# Residue replacements in an antibody Fv against an archaeal hydrogenase subunit D protein

The target is an F420-non-reducing hydrogenase iron-sulfur subunit D domain-containing protein from unclassified Theionarchaea, and the sequence used may be a single domain of it. The site covers a helix rich in leucine and lysine, with neighboring loops, a strand and part of another helix.

Target sequence: MSKIVAFVCKWCARTGVELAEYEQFEYPEDFTVIYVNCTGRIDVQLILKTLEKVDGVLICGCHLGDDHYLNGNYKTLKKVLLTKKLLEQMGINPKRLRLEWISSTEAQKFTRITREMKREIDALRNE

Starting Fv: VH: EVQLVQSGAEVKKPGSSVKVSCKASGGTSDDYAISWVRQAPGQGLEWMGVISEDYRILNYAQKFQGRVTITADESTSTAYMELSSLRSEDTAVYYCARLDFLSDALDYWGQGTLVTVSS VL: NFMLTQPHSVSESPGKTVTISCTRSSGSIDDNPVQWYQQRPGSAPTTVIYEGSKRPSGVPDRFSGSIDSSSNSASLTISGLKTEDEADYYCQSIGDKILSVVFGGGTKLTVL

In silico complex, binder last:
């Protein structure tokens, strides 16, 4: 069983994840969900240290189109892209790190993206 | 190497619309967006809007909100900018440029598309 | 959004040094990376400085960029001026909305 940590923004993405759990939109047991106040404060070192212990990291932030939250979401995007380039330099497949935007009403999206990521991480582990 | 190739020059009448294409080739990264910038004769650079399909980004400059539509076709690696209700003041060279998320730079520019709006 | 203000024109003799300023109207110049573009007549802009002070491959080291937090400005410095440096120069950064782009008004550099 793959070990995947999901860092989830508690302001909008959390509601979508909690709705998925309540509505029985099941996501894989491989995922441990950790709620954070702002995904833009997840630094590169935390992501890299987490990937030393687990097979994948998923970051779920609010949609970039939500204007009043733009600064944090853009910082998240930059940090994920930088971390992916660092993973490449370290010889680690950057697909072990994934960023998604999830609104409070998108429970089915959370289920879909977690299932997609599980399949991808399982494939990477079998290499 | 990244290349952005735009559609050819156009002459349009006032009140009509123009759609400019921008085909990207040579890129291997998903860490950029396509920005549209225009330049009227003798004037400075004017940002119009930006799109990234991979990250579901679509944002328009307020001046063009309601008249500009930016789309992309991921299967052909082509972005489009359509400007409606054309006026003589819209005569300009229209550029697409690749916005790099890490540097915030427009690191590759298309060759430009001259759009002339005249009677 | 904020504005980026540049001098309208600057001129200087070959071999000398010129500095083009880019002053941010609100918020901090340090909030977002600042880029500089060179545009020759009839051509698309090209990047000469990104992230405040970095040069793309192929840009001569006589082009340098700096940030001055106290004046809330960025500067492009061109030393050892050559006639081919005669162009329009634009500063740029990302604005308040996601991926919105703010350009300075542009500076015409004349090399006399």
């Amino acid at each position: 069983m793959s070990k995947i940590v999901a860092f989830v923004c508690k302001w909008c993405a959390r509601t979508g994840v909690e709705l998925a759990e309540y509505e029985q939109f099941e996501y894989p047991e491989d995922f441990t969900v950790i709620y954070v106040n702002c995904t833009g404060r997840i630094d590169v070192q935390l992501i890299l240290k987490t990937l030393e212990k687990v097979d994948g990291v998923l970051i779920c932030g609010c949609h970039l189109g939500d204007d009043h939250y733009l600064n944090g979401n853009y910082k998240t995007l930059k940090k994920v892209l930088l971390t992916k380039k660092l993973l490449e330099q370290m010889g680690i497949n950057p697909k072990r790190l994934r960023l998604e935007w999830i609104s409070s009403t998108e429970a089915q999206k959370f289920t879909r993206i977690t299932r997609e990521m599980k399949r991808e991480i399982d494939a990477l582990r079998n290499e | 190497e990244v290349q952005l190739v735009q559609s050819g020059a156009e002459v349009k009448k006032p009140g009509s619309s123009v759609k400019v294409s921008c085909k990207a080739s040579g890129g291997t990264s998903d860490d950029y967006a396509i920005s549209w910038v225009r330049q009227a004769p003798g004037q400075g650079l004017e940002w119009m809007g930006v799109i990234s399909e991979d990250y579901r980004i679509l944002n328009y400059a307020q001046k063009f909100q309601g008249r500009v539509t930016i789309t992309a076709d991921e299967s052909t690696s082509t972005a489009y900018m359509e400007l409606s209700s054309l006026r003589s003041e819209d005569t300009a060279v229209y550029y697409c440029a690749r916005l790099d998320f890490l540097s915030d730079a427009l690191d590759y520019w298309g060759q430009g598309t001259l759009v002339t709006v005249s009677s | 959004n904020f504005m980026l203000t540049q001098p309208h024109s600057v001129s200087e003799s070959p071999g000398k040094t010129v500095t083009i300023s880019c002053t941010r109207s609100s918020g901090s110049i340090d909030d977002n990376p600042v880029q500089w573009y060179q545009q020759r007549p009839g051509s698309a802009p090209t990047t000469v400085i990104y992230e405040g002070s970095k040069r793309p491959s192929g840009v001569p080291d006589r082009f340098s960029g700096s940030i001055d937090s106290s004046s809330n400005s960025a500067s492009l410095t061109i030393s050892g001026l050559k006639t081919e440096d005669e162009a329009d120069y634009y500063c740029q950064s990302i604005g308040d909305k996601i991926l919105s782009v703010v350009f300075g008004g542009g500076t015409k550099l004349t090399v006399l």

Binder residues carry the prefix HC (heavy chain) or LC (light chain), and residues without one belong to the target. Numbering is sequential along each chain. All structures and outcomes reflect a model's predictions rather than laboratory measurements.

At the start, HC F101, HC L102 and HC D104 in CDR-H3 lie along the helix face from Y74 to K85, where HC D31 pairs with K85. CDR-H2 reaches L64, L77 and W101, while CDR-L3 meets Y74 and the loop around L70.

## LC K97->N

The model predicts that LC K97->N leaves the interface about as strong as before. This CDR-L3 lysine forms a salt bridge with D67 and rests against L70, whereas asparagine holds no lasting contact. Both interactions appear dispensable, but the replacement is not kept.

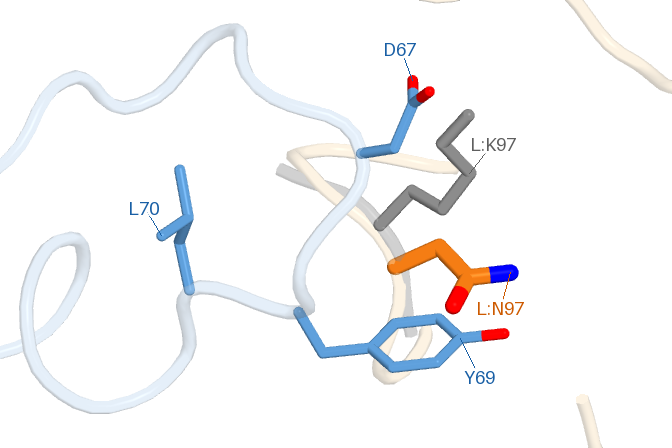
LC K97->N near D67, Y69 and L70, with the old side chain gray, the new one orange and target residues blue. Only one of the repeated predictions is pictured each time, with dashes for its possible hydrogen bonds; only those that persist from model to model count as bonds in the text.

## LC P33->Y

Against the best design so far, still the starting Fv, LC P33->Y is predicted to bind about equally well. Proline and tyrosine both only graze K78 from CDR-L1, so the larger ring seems to find nothing more to cover.

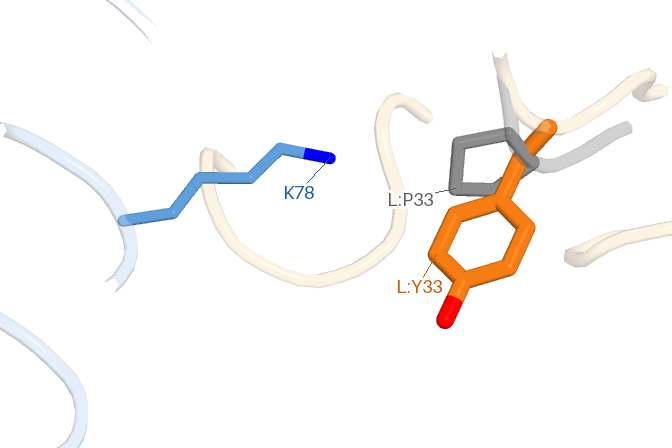
LC P33->Y beside K78.

## HC Y55->F, HC S103->G and LC L99->F

The modelled grip of the mutant combining HC Y55->F, HC S103->G and LC L99->F loosens sharply. Beforehand, HC Y55 contacts L77 and W101, LC L99 lies against Y74, and HC S103 has no stable partner. The mutant cannot be placed reliably on the target, so its contacts are unknown, and no single replacement can be blamed.

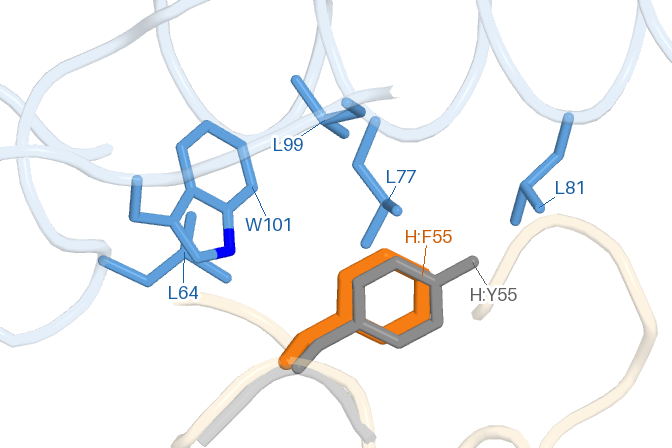
HC Y55->F, with the mutant overlaid on the earlier pose, among target L64, L77, L81, L99 and W101.

## HC R56->T

With HC R56->T, the predicted interaction is undermined. The CDR-H2 arginine sits close to K109 and R112, which share its positive charge. Threonine removes that charge, yet the mutant has no dependable pose. Relieving the repulsion is apparently not enough.

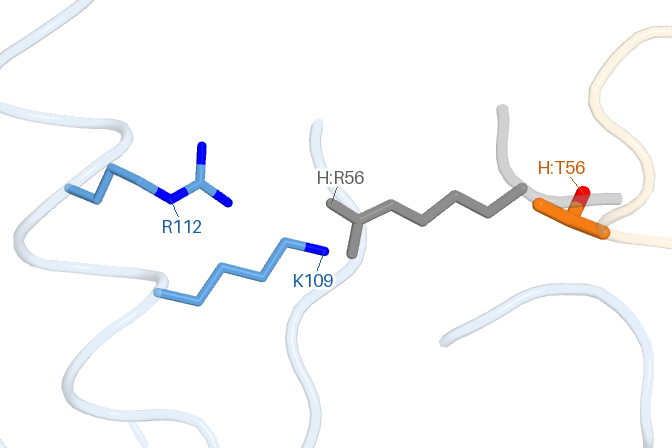
HC R56->T with K109 and R112.

## HC R56->E

According to the model, HC R56->E strengthens the interface. Glutamate turns the like-charge encounter with K109 into a salt bridge. Given the result with neutral threonine, the gain probably depends on supplying an opposite charge. This mutant becomes the best design so far.

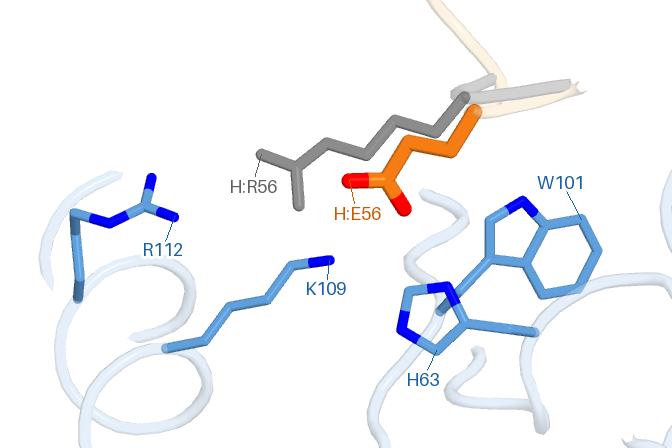
HC R56->E among H63, W101, K109 and R112.

## HC F101->E

Compared with that design, HC F101->E is expected to bind about as well. Phenylalanine covers L77 and L81 and makes a backbone hydrogen bond to Y74, whereas glutamate makes only a backbone hydrogen bond to K78. The pose shifts: HC L102 trades packing on K78 for a backbone hydrogen bond, LC L99 leaves Y74, and LC I98 gains N73 and L77. This rearrangement may offset the lost ring. Phenylalanine is retained.

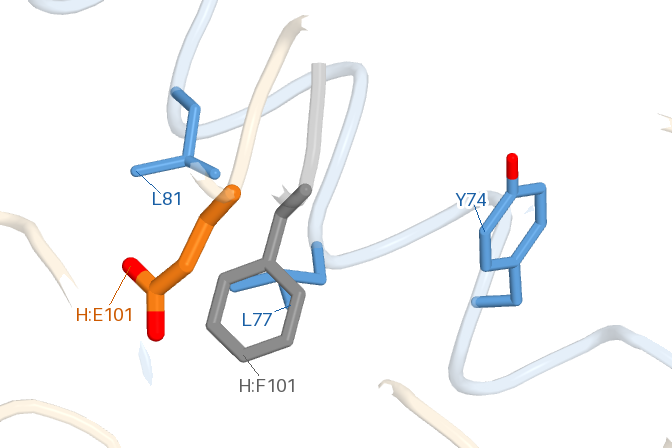
HC F101->E facing Y74, L77 and L81.

## HC F101->W

The computed grip of the HC F101->W mutant loosens greatly. Tryptophan lies against Y74, L77 and L81 but lacks the backbone hydrogen bond to Y74. The glutamate mutant loses that bond without penalty, so the bulk of the indole is a likelier cause, although the contacts do not establish this.

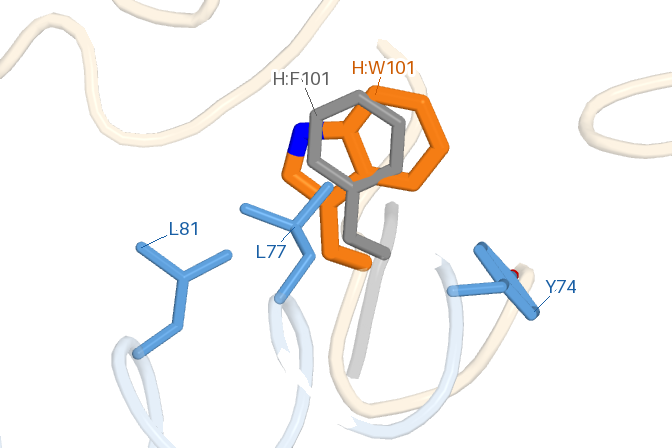
HC F101->W facing Y74, L77 and L81.

## HC D30->E

Through HC D30->E, the modelled interaction is reinforced. The CDR-H1 aspartate has no persistent contact, while glutamate, one methylene longer, just brushes L81. Extra reach may help, but so faint a contact hardly explains the gain. The replacement joins HC R56->E in the best design so far.

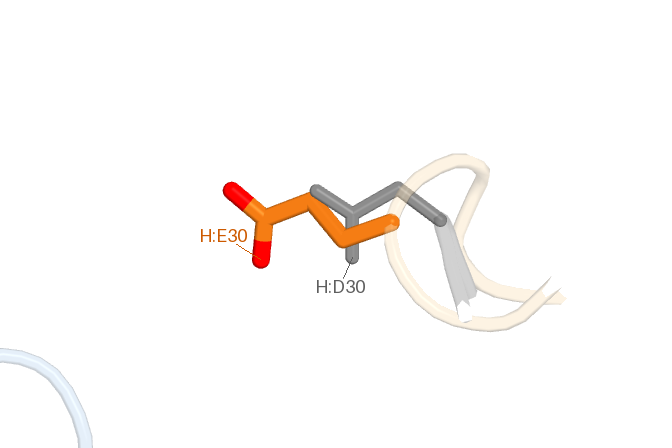
HC D30->E, with no target residue near enough to be drawn.

## HC E56->R

The model indicates that the reversal HC E56->R weakens the interface. The salt bridge with K109 gives way to two positive charges side by side, and new packing of LC I98 on Y74 does not make up for it. This supports charge pairing as the reason to keep glutamate.

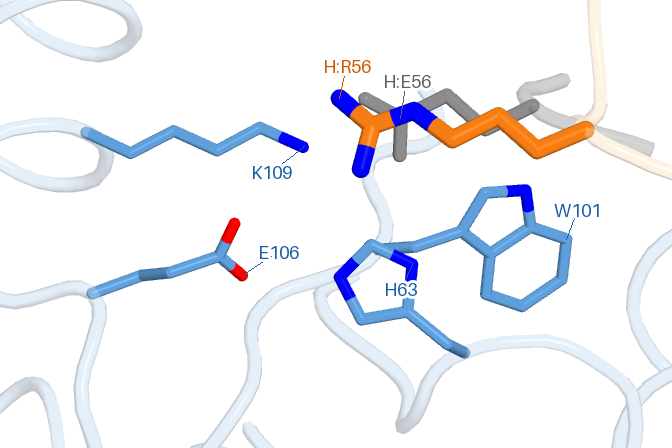
HC E56->R among H63, W101, E106 and K109.

## HC Y55->F

Versus the best design so far, HC Y55->F alone is predicted to bind worse. Both rings rest on L77, and both residues make the backbone hydrogen bond to W101, so their own contacts do not explain the difference. Elsewhere, HC F101 loses the packing on Y74 that it has in the current design, suggesting that removing the hydroxyl subtly alters how the loops sit.

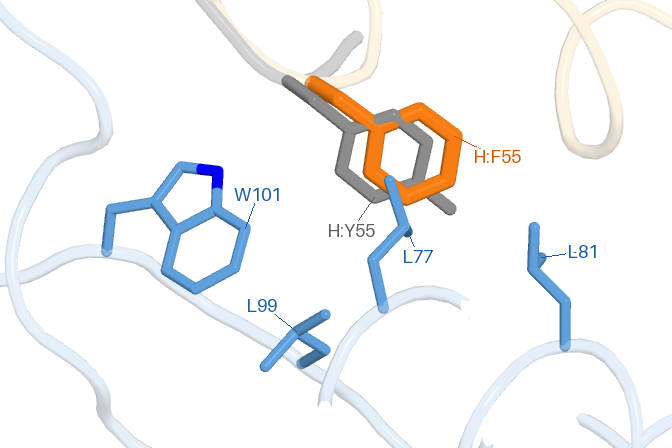
HC Y55->F with target L77, L81, L99 and W101.

## HC D31->W

The predicted grip of the HC D31->W mutant neither tightens nor loosens. This CDR-H1 position exchanges its salt bridge with K85 for packing against L81 and K85. Nonpolar contact plausibly substitutes for the charge pair, and the replacement is not carried forward.

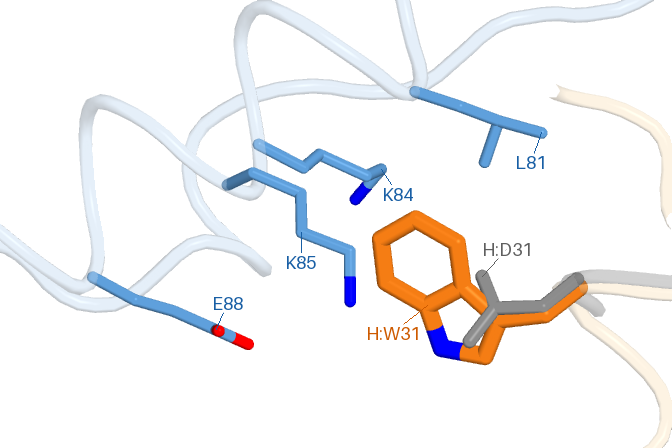
HC D31->W near L81, K84, K85 and E88.

## HC I57->Y

With HC I57->Y, the computed interaction is severely undermined. Isoleucine in CDR-H2 sits against L64, and tyrosine extends to G65 as well. HC D31 gains packing on L81 and HC Y55 on W101, but HC E56 now lies near the similarly charged E106. The larger ring may push the loop into a less favorable position despite the added contacts.

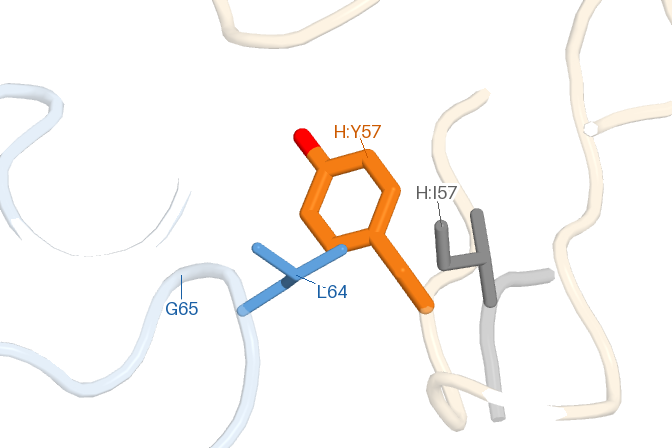
HC I57->Y beside L64 and G65.

## HC E56->R, HC F101->M and HC L102->K

In the model, combining HC E56->R, HC F101->M and HC L102->K weakens the interface. HC R56 gives up the K109 salt bridge for one with E100, but approaches the positive R98. HC M101 has a backbone hydrogen bond to K78 in place of the ring's contacts with Y74, L77 and L81. Where HC L102 spans K78, L81, L82 and K85, lysine packs only on L81, makes a backbone hydrogen bond to K78 and brings positive charge near K85.

The pose also shifts, with HC D104 and LC L99 losing packing on Y74 as LC I94 gains it. The arginine is unfavorable on its own, so the cost of the other replacements is unresolved.

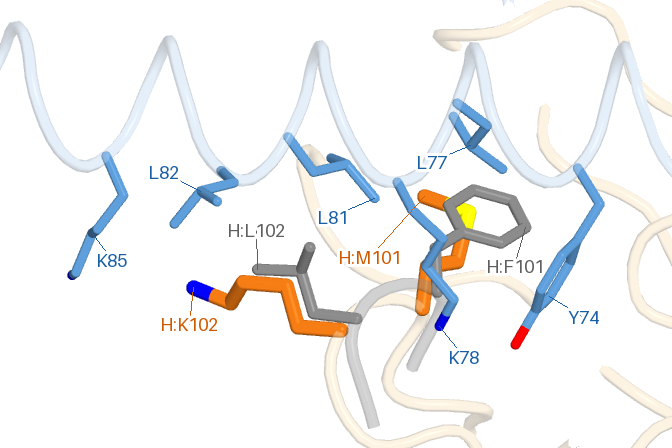
HC L102->K and HC F101->M along Y74, L77, K78, L81, L82 and K85.

## HC D31->E

Relative to the best design so far, HC D31->E is expected to bind about equally well. Either acid forms the salt bridge with K85, and a new hydrogen bond from HC E56 to H63 brings no evident benefit. The best design is unchanged.

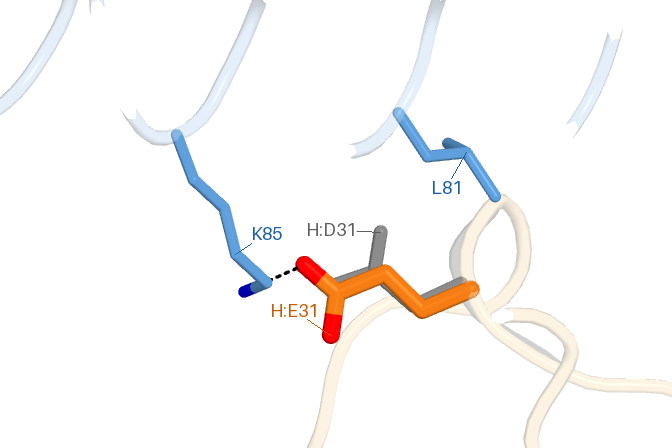
HC D31->E beside L81 and K85.

## HC I57->G

The modelled grip of the HC I57->G mutant loosens. Glycine loses the contact with L64, neighboring HC E56 loses its salt bridge with K109, and the backbone hydrogen bond of HC F101 moves from Y74 to K78. Together with the tyrosine result, this suggests that a medium-sized hydrophobic side chain holds CDR-H2 in position.

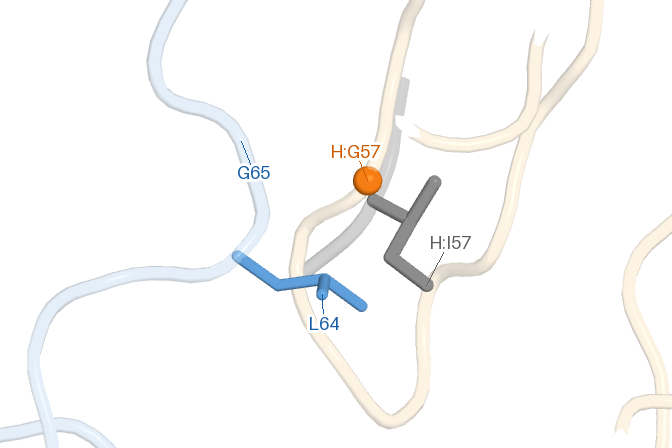
HC I57->G beside L64 and G65.

## HC D31->E, HC D100->Y and LC L99->I

With HC D31->E, HC D100->Y and LC L99->I together, the predicted interaction is greatly reinforced. HC E31 keeps the salt bridge with K85, LC I99 stays against Y74, and HC Y100 in CDR-H3 skims K85 where aspartate has no steady partner. The clearest change is at HC E30, which now lies against L81 and K84 and forms a salt bridge with K84.

HC D31->E makes little difference alone, so the gain presumably needs one or both of the other replacements, whose effects are not separated. All three are carried forward.

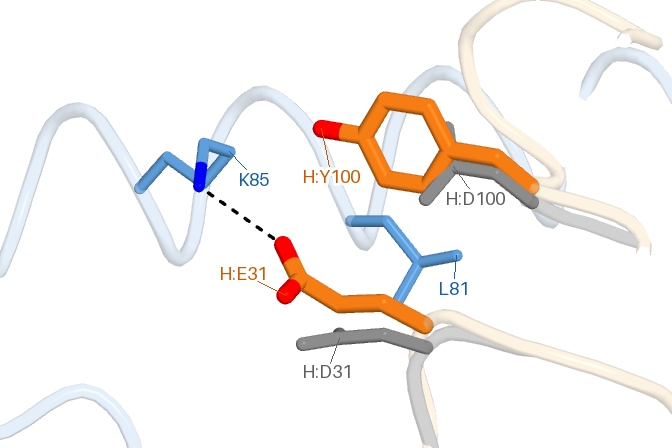
HC D31->E and HC D100->Y near L81 and K85.

## LC D96->N

The model finds that LC D96->N leaves the strength of the interface essentially intact. A glancing contact from CDR-L3 moves from L70 to N71, and HC F101 loses its backbone hydrogen bond to Y74 at no apparent cost. The replacement is not kept.

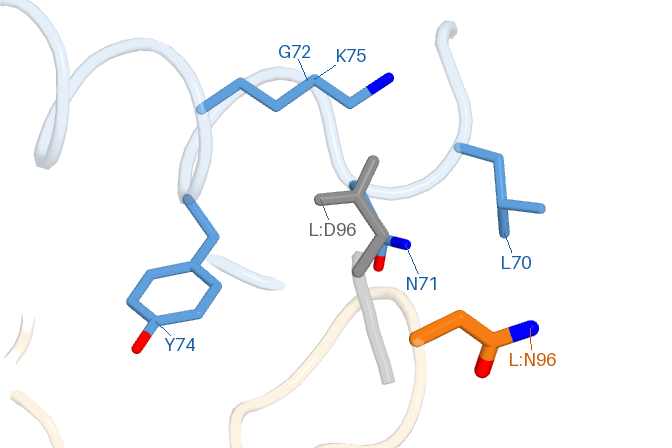
LC D96->N among L70, N71, G72, Y74 and K75.

## The final design

The best design overall carries HC D30->E, HC D31->E, HC R56->E, HC D100->Y and LC L99->I. It is predicted to bind far better than the starting Fv, and its interface is modelled with confidence.

Final Fv: VH: EVQLVQSGAEVKKPGSSVKVSCKASGGTSEEYAISWVRQAPGQGLEWMGVISEDYEILNYAQKFQGRVTITADESTSTAYMELSSLRSEDTAVYYCARLYFLSDALDYWGQGTLVTVSS VL: NFMLTQPHSVSESPGKTVTISCTRSSGSIDDNPVQWYQQRPGSAPTTVIYEGSKRPSGVPDRFSGSIDSSSNSASLTISGLKTEDEADYYCQSIGDKIISVVFGGGTKLTVL

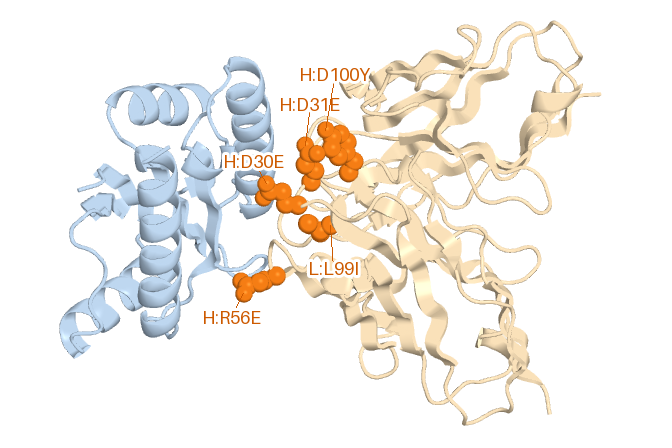
The whole final complex, with the target pale blue, the binder pale orange and side chains that differ from the start as orange spheres.

## What the predictions favor

The predictions favor a hydrophobic center bordered by acids that meet the target's lysines. HC Y55, HC F101 and HC L102 together cover Y74, L77, L81 and L82, while LC I94 and LC I99 also lie against Y74. Tyrosine is preferred to phenylalanine at HC 55, and isoleucine suits HC 57, opposite L64. HC 101 accepts phenylalanine or, with a shifted pose, glutamate.

Around this center, HC E30 pairs with K84, HC E31 with K85, HC D104 with K78 and HC E56 with K109. Single replacements support glutamate at HC 30 and HC 56, even though the latter ends up near E100. HC 31, LC 33, LC 96 and LC 97 tolerate the replacements tried, while HC Y100 and LC I99 are supported only as part of a combination.

The predictions disfavor arginine or threonine at HC 56, tyrosine or glycine at HC 57, and tryptophan at HC 101. At those last two positions, side-chain fit appears to matter more than added bulk.